The target is the probable GTP-binding protein EngB from the Bacteroidota/Chlorobiota group.

Target sequence: MKISTAEFVNSVSDLSQLPTAHLPEIVFIGRSNVGKSSLINKICNKSKLAKTSSVPGRTRMLNYYLINEEFYFVDLPGYGYAKVPEQIKTGWRKLVEEYISTRKNIKLVFELMDSRHDPTYLDQLMVNWLEYYEINYAIVLTKADKISSNKMERQIYRTSKIVSNDELCKDYIPFSAISGEGKDTVVKLITESLK

Starting minibinder sequence: MSRREHKSGLSLEEVAQIAIIFLHWALRFLEKRPDTPRLREIIRRTEEAIERVERAKSKDDVLDELEEIAALLEEDYPDLAASIRQAIEYLE

A model of the two together, with the target as the first chain:
Amino acid sequence: MKISTAEFVNSVSDLSQLPTAHLPEIVFIGRSNVGKSSLINKICNKSKLAKTSSVPGRTRMLNYYLINEEFYFVDLPGYGYAKVPEQIKTGWRKLVEEYISTRKNIKLVFELMDSRHDPTYLDQLMVNWLEYYEINYAIVLTKADKISSNKMERQIYRTSKIVSNDELCKDYIPFSAISGEGKDTVVKLITESLK
Amino acid sequence: MSRREHKSGLSLEEVAQIAIIFLHWALRFLEKRPDTPRLREIIRRTEEAIERVERAKSKDDVLDELEEIAALLEEDYPDLAASIRQAIEYLE
């Protein structure tokens, strides 16, 4: 597909506020500062559609964007820099888990991971939740412009060790908002998931 | 002045839910391995641990179950054991 229009709809802090329209949802999640807003802006050909979170781990809002007037991008709150127990207690875990476990129109989740680092405990927890609730997902290895092709190949291998269900994990996508690497692959996978 | 995290403060239900999710994740890896009597025993004990976690009356009971499974996995599947022990550390 071609993404022709992308418009912010609203921010939601509670599941009762979710859109009642039953449009498909494509979801983005990852650690704060992983480059999630940059990815969304890059694939929508916008410079400031999605905003960088001002304080990691304190926002508990889902941001909805209407794409081509036909489906939503859903930008989930980034999991922050605090240790896992503190992040779980901030209510961020509850909002994200409830969304994943109860929302029926999720077609694909992009789990963003910084390619410069090994998967964290929170990255593994997210993958475990997605697989437990049988949600289709793909892993986006961000900041691909910052590492060599050989390093990227090794990072894909290390990341694959946290994936326990190959049928649910659709791809490992090297991505750079700077170079545009991975943009066409992301859009292609979105197109396939919406059929 | 910095603030430190001291303990999880998670409820029993939250600790159990996360433990169950990690144990199911471990089972999915184990089920992909070549079938052996040792593997069948590990899978059976991991399944029983999930059942005991579902009925657990305290956080310590849940953490004890995770530690038993980590110890069970240590020799044959050290990467899985390490992942379970990391979960214990964060759930404490």

All structures and binding outcomes described here are computed predictions, and none comes from an experiment.

## Step 1: F29K

The first swap replaces F29, which lies in binder helix 1 against target V163 and S164. The F29K variant shows a large gain in predicted affinity and becomes the running best. K29 still touches S164 and hydrogen bonds to the backbone of target K161 and V163, although binder W25 loses its hydrogen bond to target N128. A target helix ends here, and its exposed carbonyls probably suit a positively charged donor.

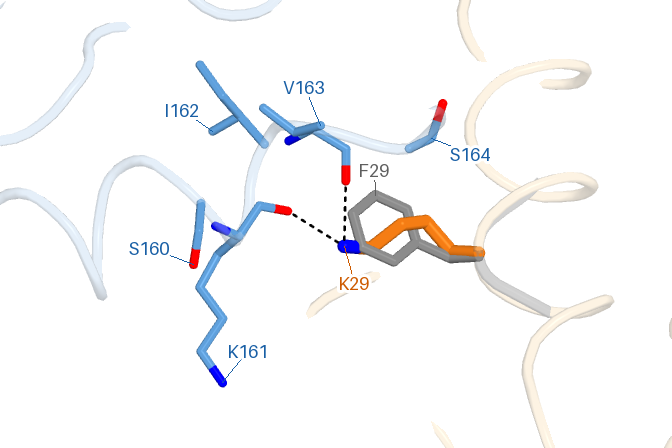
F29K beside target S160 to S164, with the old side chain in gray, the new one in orange and target residues in blue. Throughout, dashed lines are the polar contacts of just the one model drawn; the discussion ignores those that don't recur across predictions.

## Step 2: Y90F

Y90, in binder helix 4, rests on target Y121. Introducing Y90F leaves predicted affinity about the same, and tyrosine stays. F90 touches target V84 as well as Y121, suggesting that the ring matters more than the hydroxyl at this stage.

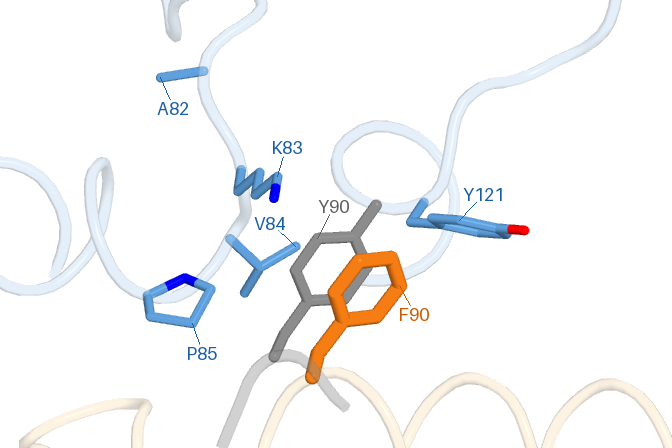
Y90F with target V84, P85 and Y121.

## Step 3: K29Y

Tyrosine replaces the binder lysine that bonds to the backbone of target K161 and V163. For the K29Y variant, the modelled interface binds far worse. Y29 only grazes target S164, and the return of the bond between binder W25 and target N128 does not compensate. A rigid, neutral ring apparently cannot serve the helix end as lysine does.

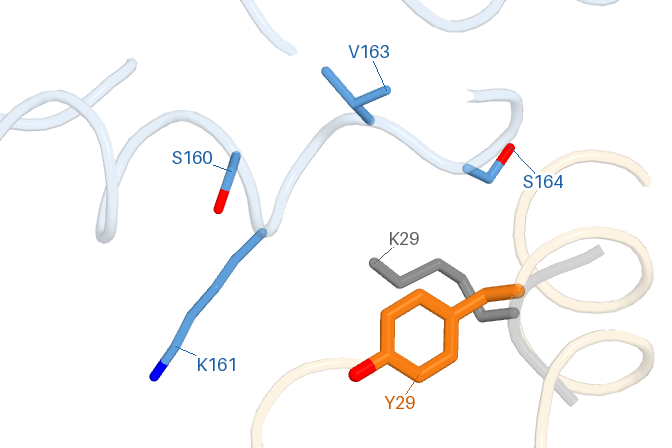
K29Y with target K161, V163 and S164.

## Step 4: I21W/K29V

Two swaps in binder helix 1 replace I21, which lies against target N128, W129 and Y132, and K29, with its bonds to the target backbone. On this prediction, I21W/K29V would make binding far weaker. No reliable placement of the binder emerges, so new contacts cannot be read. Tryptophan may crowd the site and valine's side chain cannot donate hydrogen bonds, but their effects are not separable.

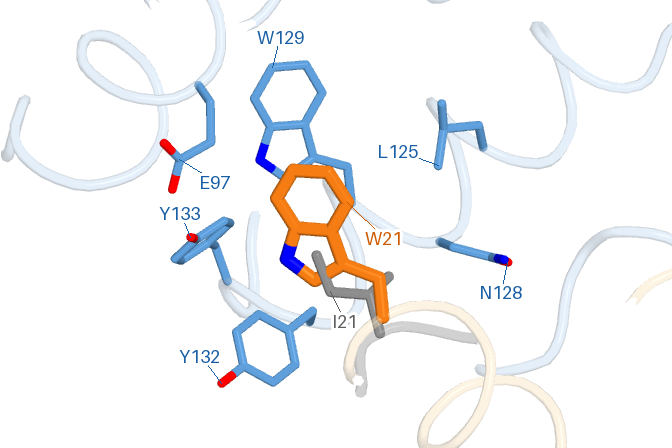
I21W with target N128, W129, Y132 and their neighbours.

## Step 5: K29S

Serine takes the place of binder K29, which reaches target K161, V163 and S164. The K29S variant registers a loss in computed affinity. S29 makes only marginal contact with S164, while binder K32 shifts its backbone bond from target S164 to V163 and loses its salt bridge to target D166. Serine can donate a hydrogen bond, but it is uncharged and probably too short.

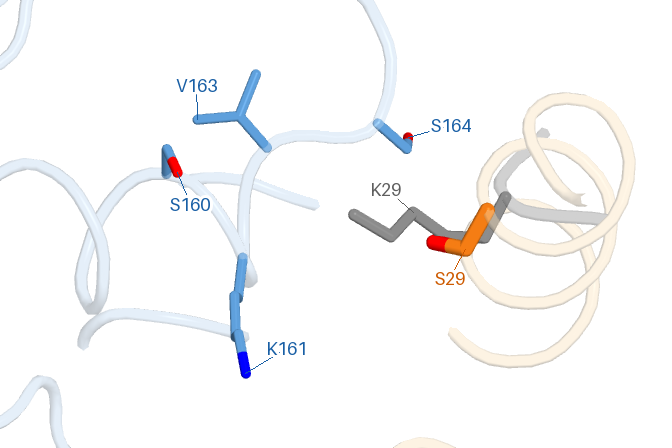
K29S with target K161, V163 and S164.

## Step 6: Q86V

Q86, in binder helix 4, just brushes target Y121. Introducing Q86V decreases predicted affinity, so glutamine remains. V86 settles against Y121, and binder R28 gains a salt bridge to target E131 and a hydrogen bond to target S164. These added contacts do not explain the loss, though valine's low preference for helices could contribute.

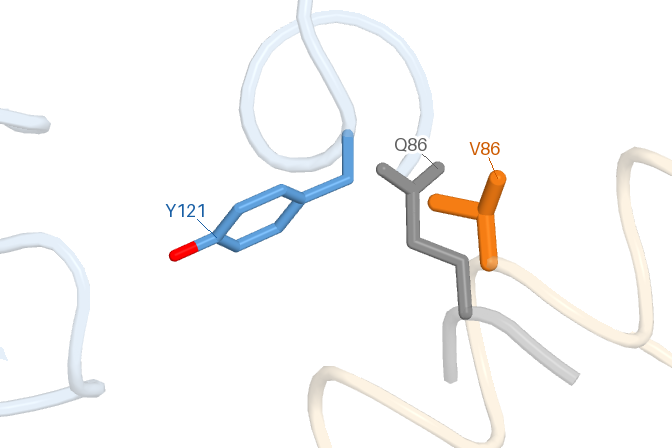
Q86V with target Y121.

## Step 7: K32E

K32, in binder helix 1, bonds to the backbone of target S164 and forms a salt bridge with target D166. The K32E interface is predicted to bind worse. E32 loses both interactions and scarcely reaches S164. A carboxylate cannot donate the hydrogen bond and is likely to be repelled by D166.

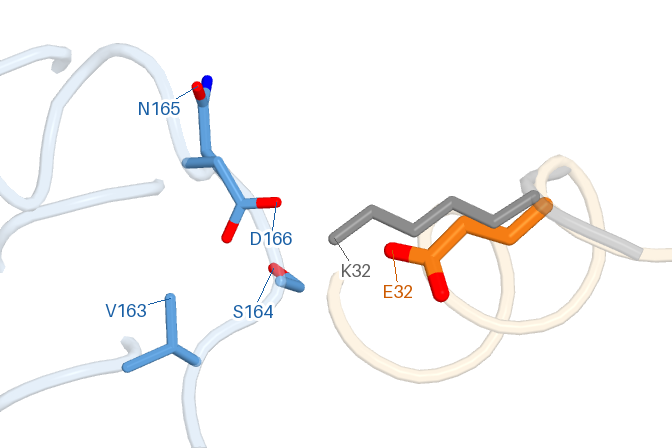
K32E with target V163 to D166.

## Step 8: K29Q

This swap puts a neutral amide where binder K29 bonds to target K161 and V163. According to the model, K29Q would weaken binding, and lysine is retained. Q29 and binder K32 both lie against target S164, but the backbone bonds from position 29 are gone. Polarity alone seems insufficient without the reach and charge of lysine.

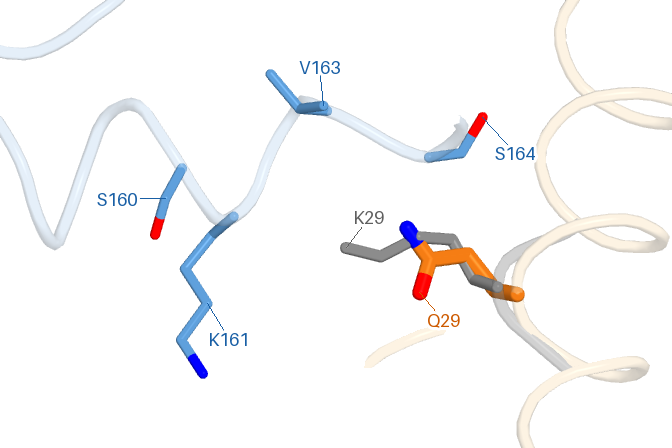
K29Q with target K161, V163 and S164.

## Step 9: I84A/A87L

In binder helix 4, I84 has no persistent contact with the target, and A87 only skims target Y121. The I84A/A87L variant brings a gain in predicted affinity, and both swaps enter the running best. L87 rests on Y121, while A84 still has no lasting target contact. Binder W25 gains contact with target I162, whereas binder F22 loses contact with target Y121, Q124 and L125. Leucine plausibly covers the tyrosine ring better than alanine, but neither swap is tested alone.

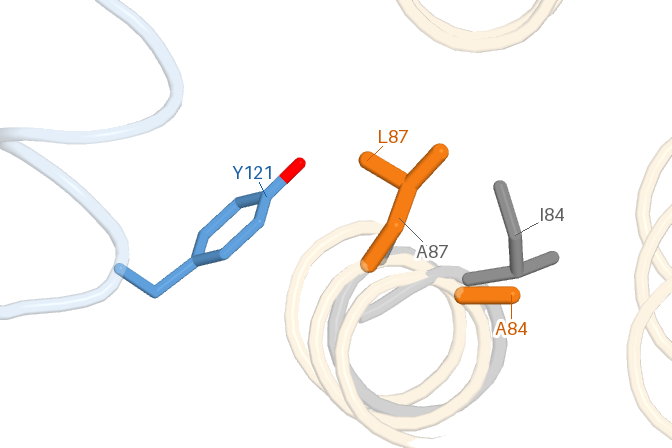
I84A/A87L with target Y121.

## Step 10: E47R

E47 sits in binder helix 2 and makes no stable contact with the target. Introducing E47R leaves computed affinity essentially unchanged, and the swap is not kept. R47 likewise finds no partner, which probably explains why reversing the charge matters so little.

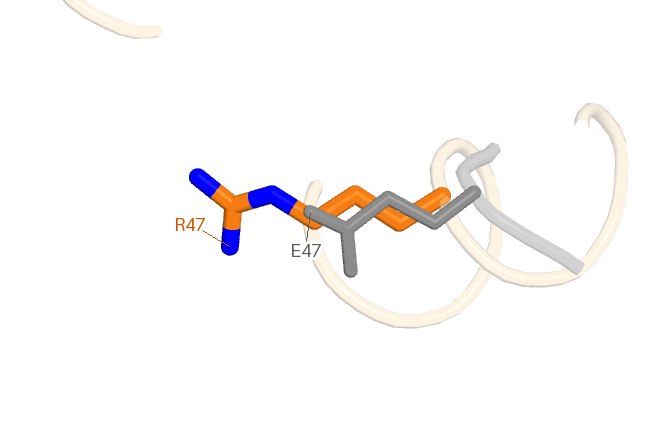
E47R, with no target residue near enough to be drawn.

## Step 11: I21W/W25A

Binder I21 touches target N128, W129 and Y132. One turn along helix 1, W25 lies against target Q124, N128, I162 and S164 and bonds to the I162 backbone. With I21W/W25A, the interface is expected to bind far worse. The model cannot position this variant with confidence. Removing the indole at 25 probably sacrifices a broad contact, but I21W, shared with step 4, could also be responsible.

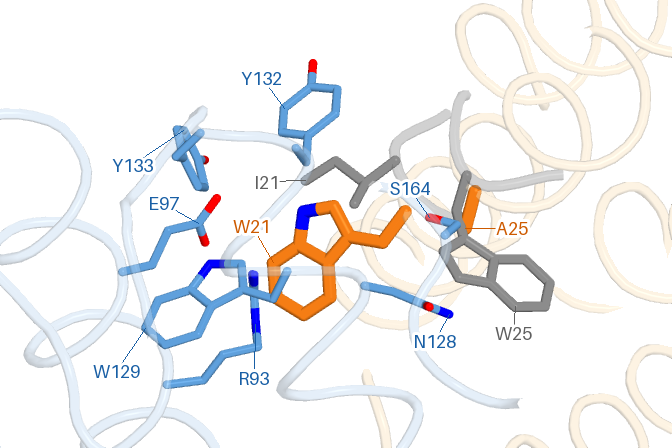
I21W/W25A with target residues including N128, W129, Y132 and S164.

## Step 12: H24M

H24, in binder helix 1, leans on target Y132. The prediction is that H24M would make binding much weaker. The arrangement of the complex becomes too uncertain to assign new contacts. Because this swap stands alone, histidine appears important, perhaps because its flat, polar ring fits against Y132 in a way that flexible methionine cannot.

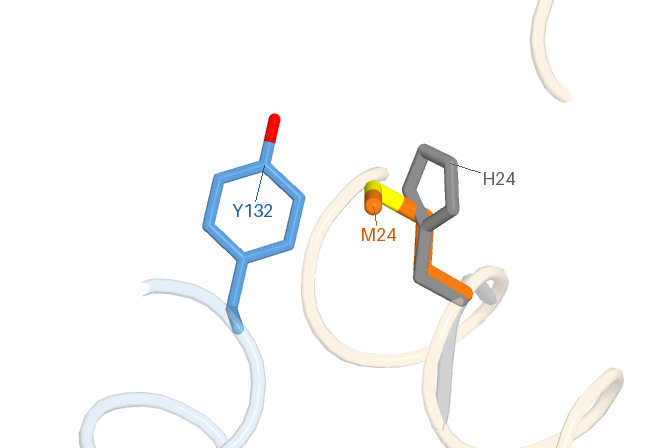
H24M with target Y132, the variant overlaid on the earlier design's pose.

## Step 13: L10K

L10, in a binder loop, lightly touches target T90 and R93. The L10K variant shows no appreciable change in predicted affinity, so the running best stands. K10 forms a salt bridge with target E86. On a presumably exposed loop, such a pair may only repay the cost of displacing water and restraining the side chain.

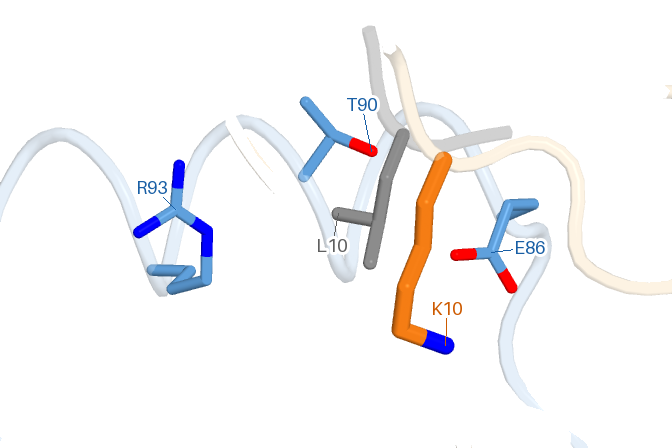
L10K with target E86, T90 and R93.

## Step 14: Q17R/I20K

In helix 1 of the running best, Q17 makes glancing contact with target W129 and Y133, as I20 does with target Y132. Introducing Q17R/I20K increases predicted affinity, and both swaps are carried forward. R17 lies along target E97 and forms a salt bridge with it, while K20 remains at the fringe of Y132. The new charge pair is the likelier cause, although no variant isolates it.

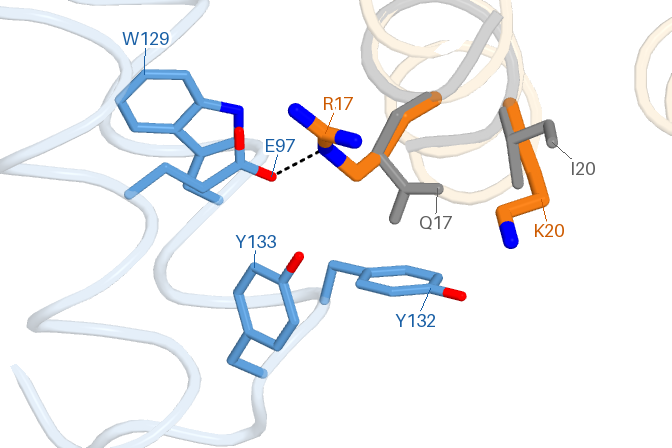
Q17R/I20K with target E97, W129, Y132 and Y133.

## Step 15: L10M

The binder's loop residue L10 now rests against target R93. For the L10M variant, the modelled interface binds better, making it the running best. M10 touches the same residue, so the contacts do not account for the gain. An unbranched, flexible side chain may simply fit more closely along the arginine.

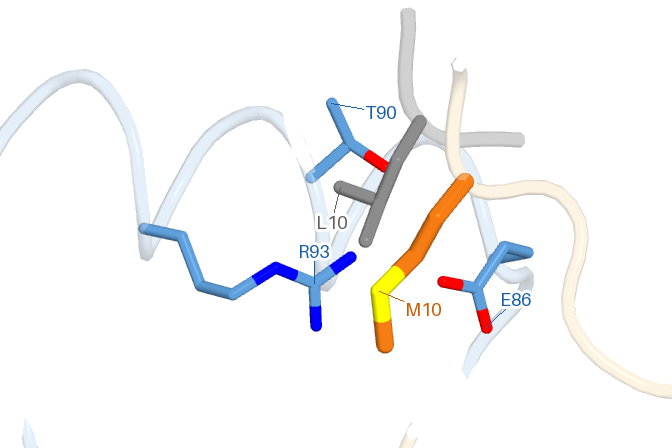
L10M with target E86, T90 and R93.

## Step 16: V53I

V53, in binder helix 2, has no sustained contact with the target. On this prediction, V53I would make binding little different, and valine stays. I53 also lacks a target partner, and the binder's fold presumably absorbs the extra carbon.

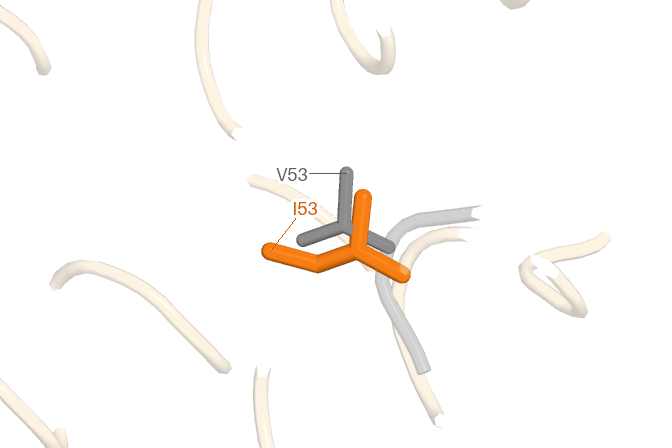
V53I, with no target residue within drawing distance.

## Step 17: E14W/K20W

In binder helix 1, E14 forms a salt bridge with target R93, and K20 grazes target Y132. The E14W/K20W variant suffers a large loss in predicted affinity and is set aside. W14 lies against target R93, K94 and W129, W20 meets Y132, and binder W25 regains its hydrogen bond to target N128. The added packing may fail to replace the lost salt bridge, though the bulk of either tryptophan could also be at fault.

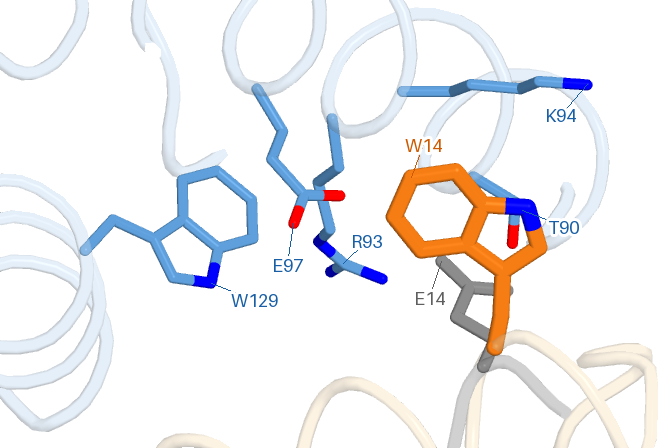
E14W with target residues including R93, K94 and W129.

## The final design and what the target favors

The best design overall is that of step 15, which carries L10M/Q17R/I20K/F29K/I84A/A87L. It is predicted to bind far better than the starting design, and its interface is modelled with confidence.

Final sequence: MSRREHKSGMSLEEVARIAKIFLHWALRKLEKRPDTPRLREIIRRTEEAIERVERAKSKDDVLDELEEIAALLEEDYPDLAASARQLIEYLE

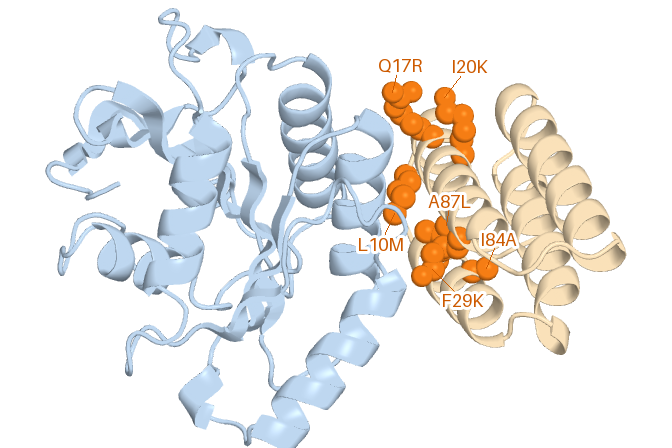
The whole final complex, with the target in pale blue, the binder in pale orange and side chains that differ from the start as orange spheres.

The predictions favor an interface carried mainly by binder helix 1, with charged residues on either side of a hydrophobic and aromatic centre. The clearest preference is for lysine at binder position 29, where it bonds to the backbone at the end of a target helix; phenylalanine, tyrosine, serine and glutamine all fare worse. Binder K32 extends this positive patch to target S164 and D166, and binder R28 rests on the same loop.

In the centre, the favored designs keep binder I21, H24 and W25 against the target surface around N128, Y132 and I162, although only H24 is tested alone. Toward the start of the helix they use complementary charges, pairing binder E14 with target R93 and binder R17 with target E97. Outside this helix, methionine is preferred to leucine at binder position 10. Binder helix 4 covers target Y121 with L87, introduced together with A84, and with an aromatic ring at position 90. In the final design, that Y90 also touches target L122 and hydrogen bonds to target R93.

The predictions argue against glutamate at binder position 32, methionine at 24, valine at 86, and the tested combinations that place tryptophan at 14, 20 or 21. The swaps in helix 2, away from the target, offer no predicted benefit. Extra contacts alone are a poor guide, since several variants add them without improving computed affinity.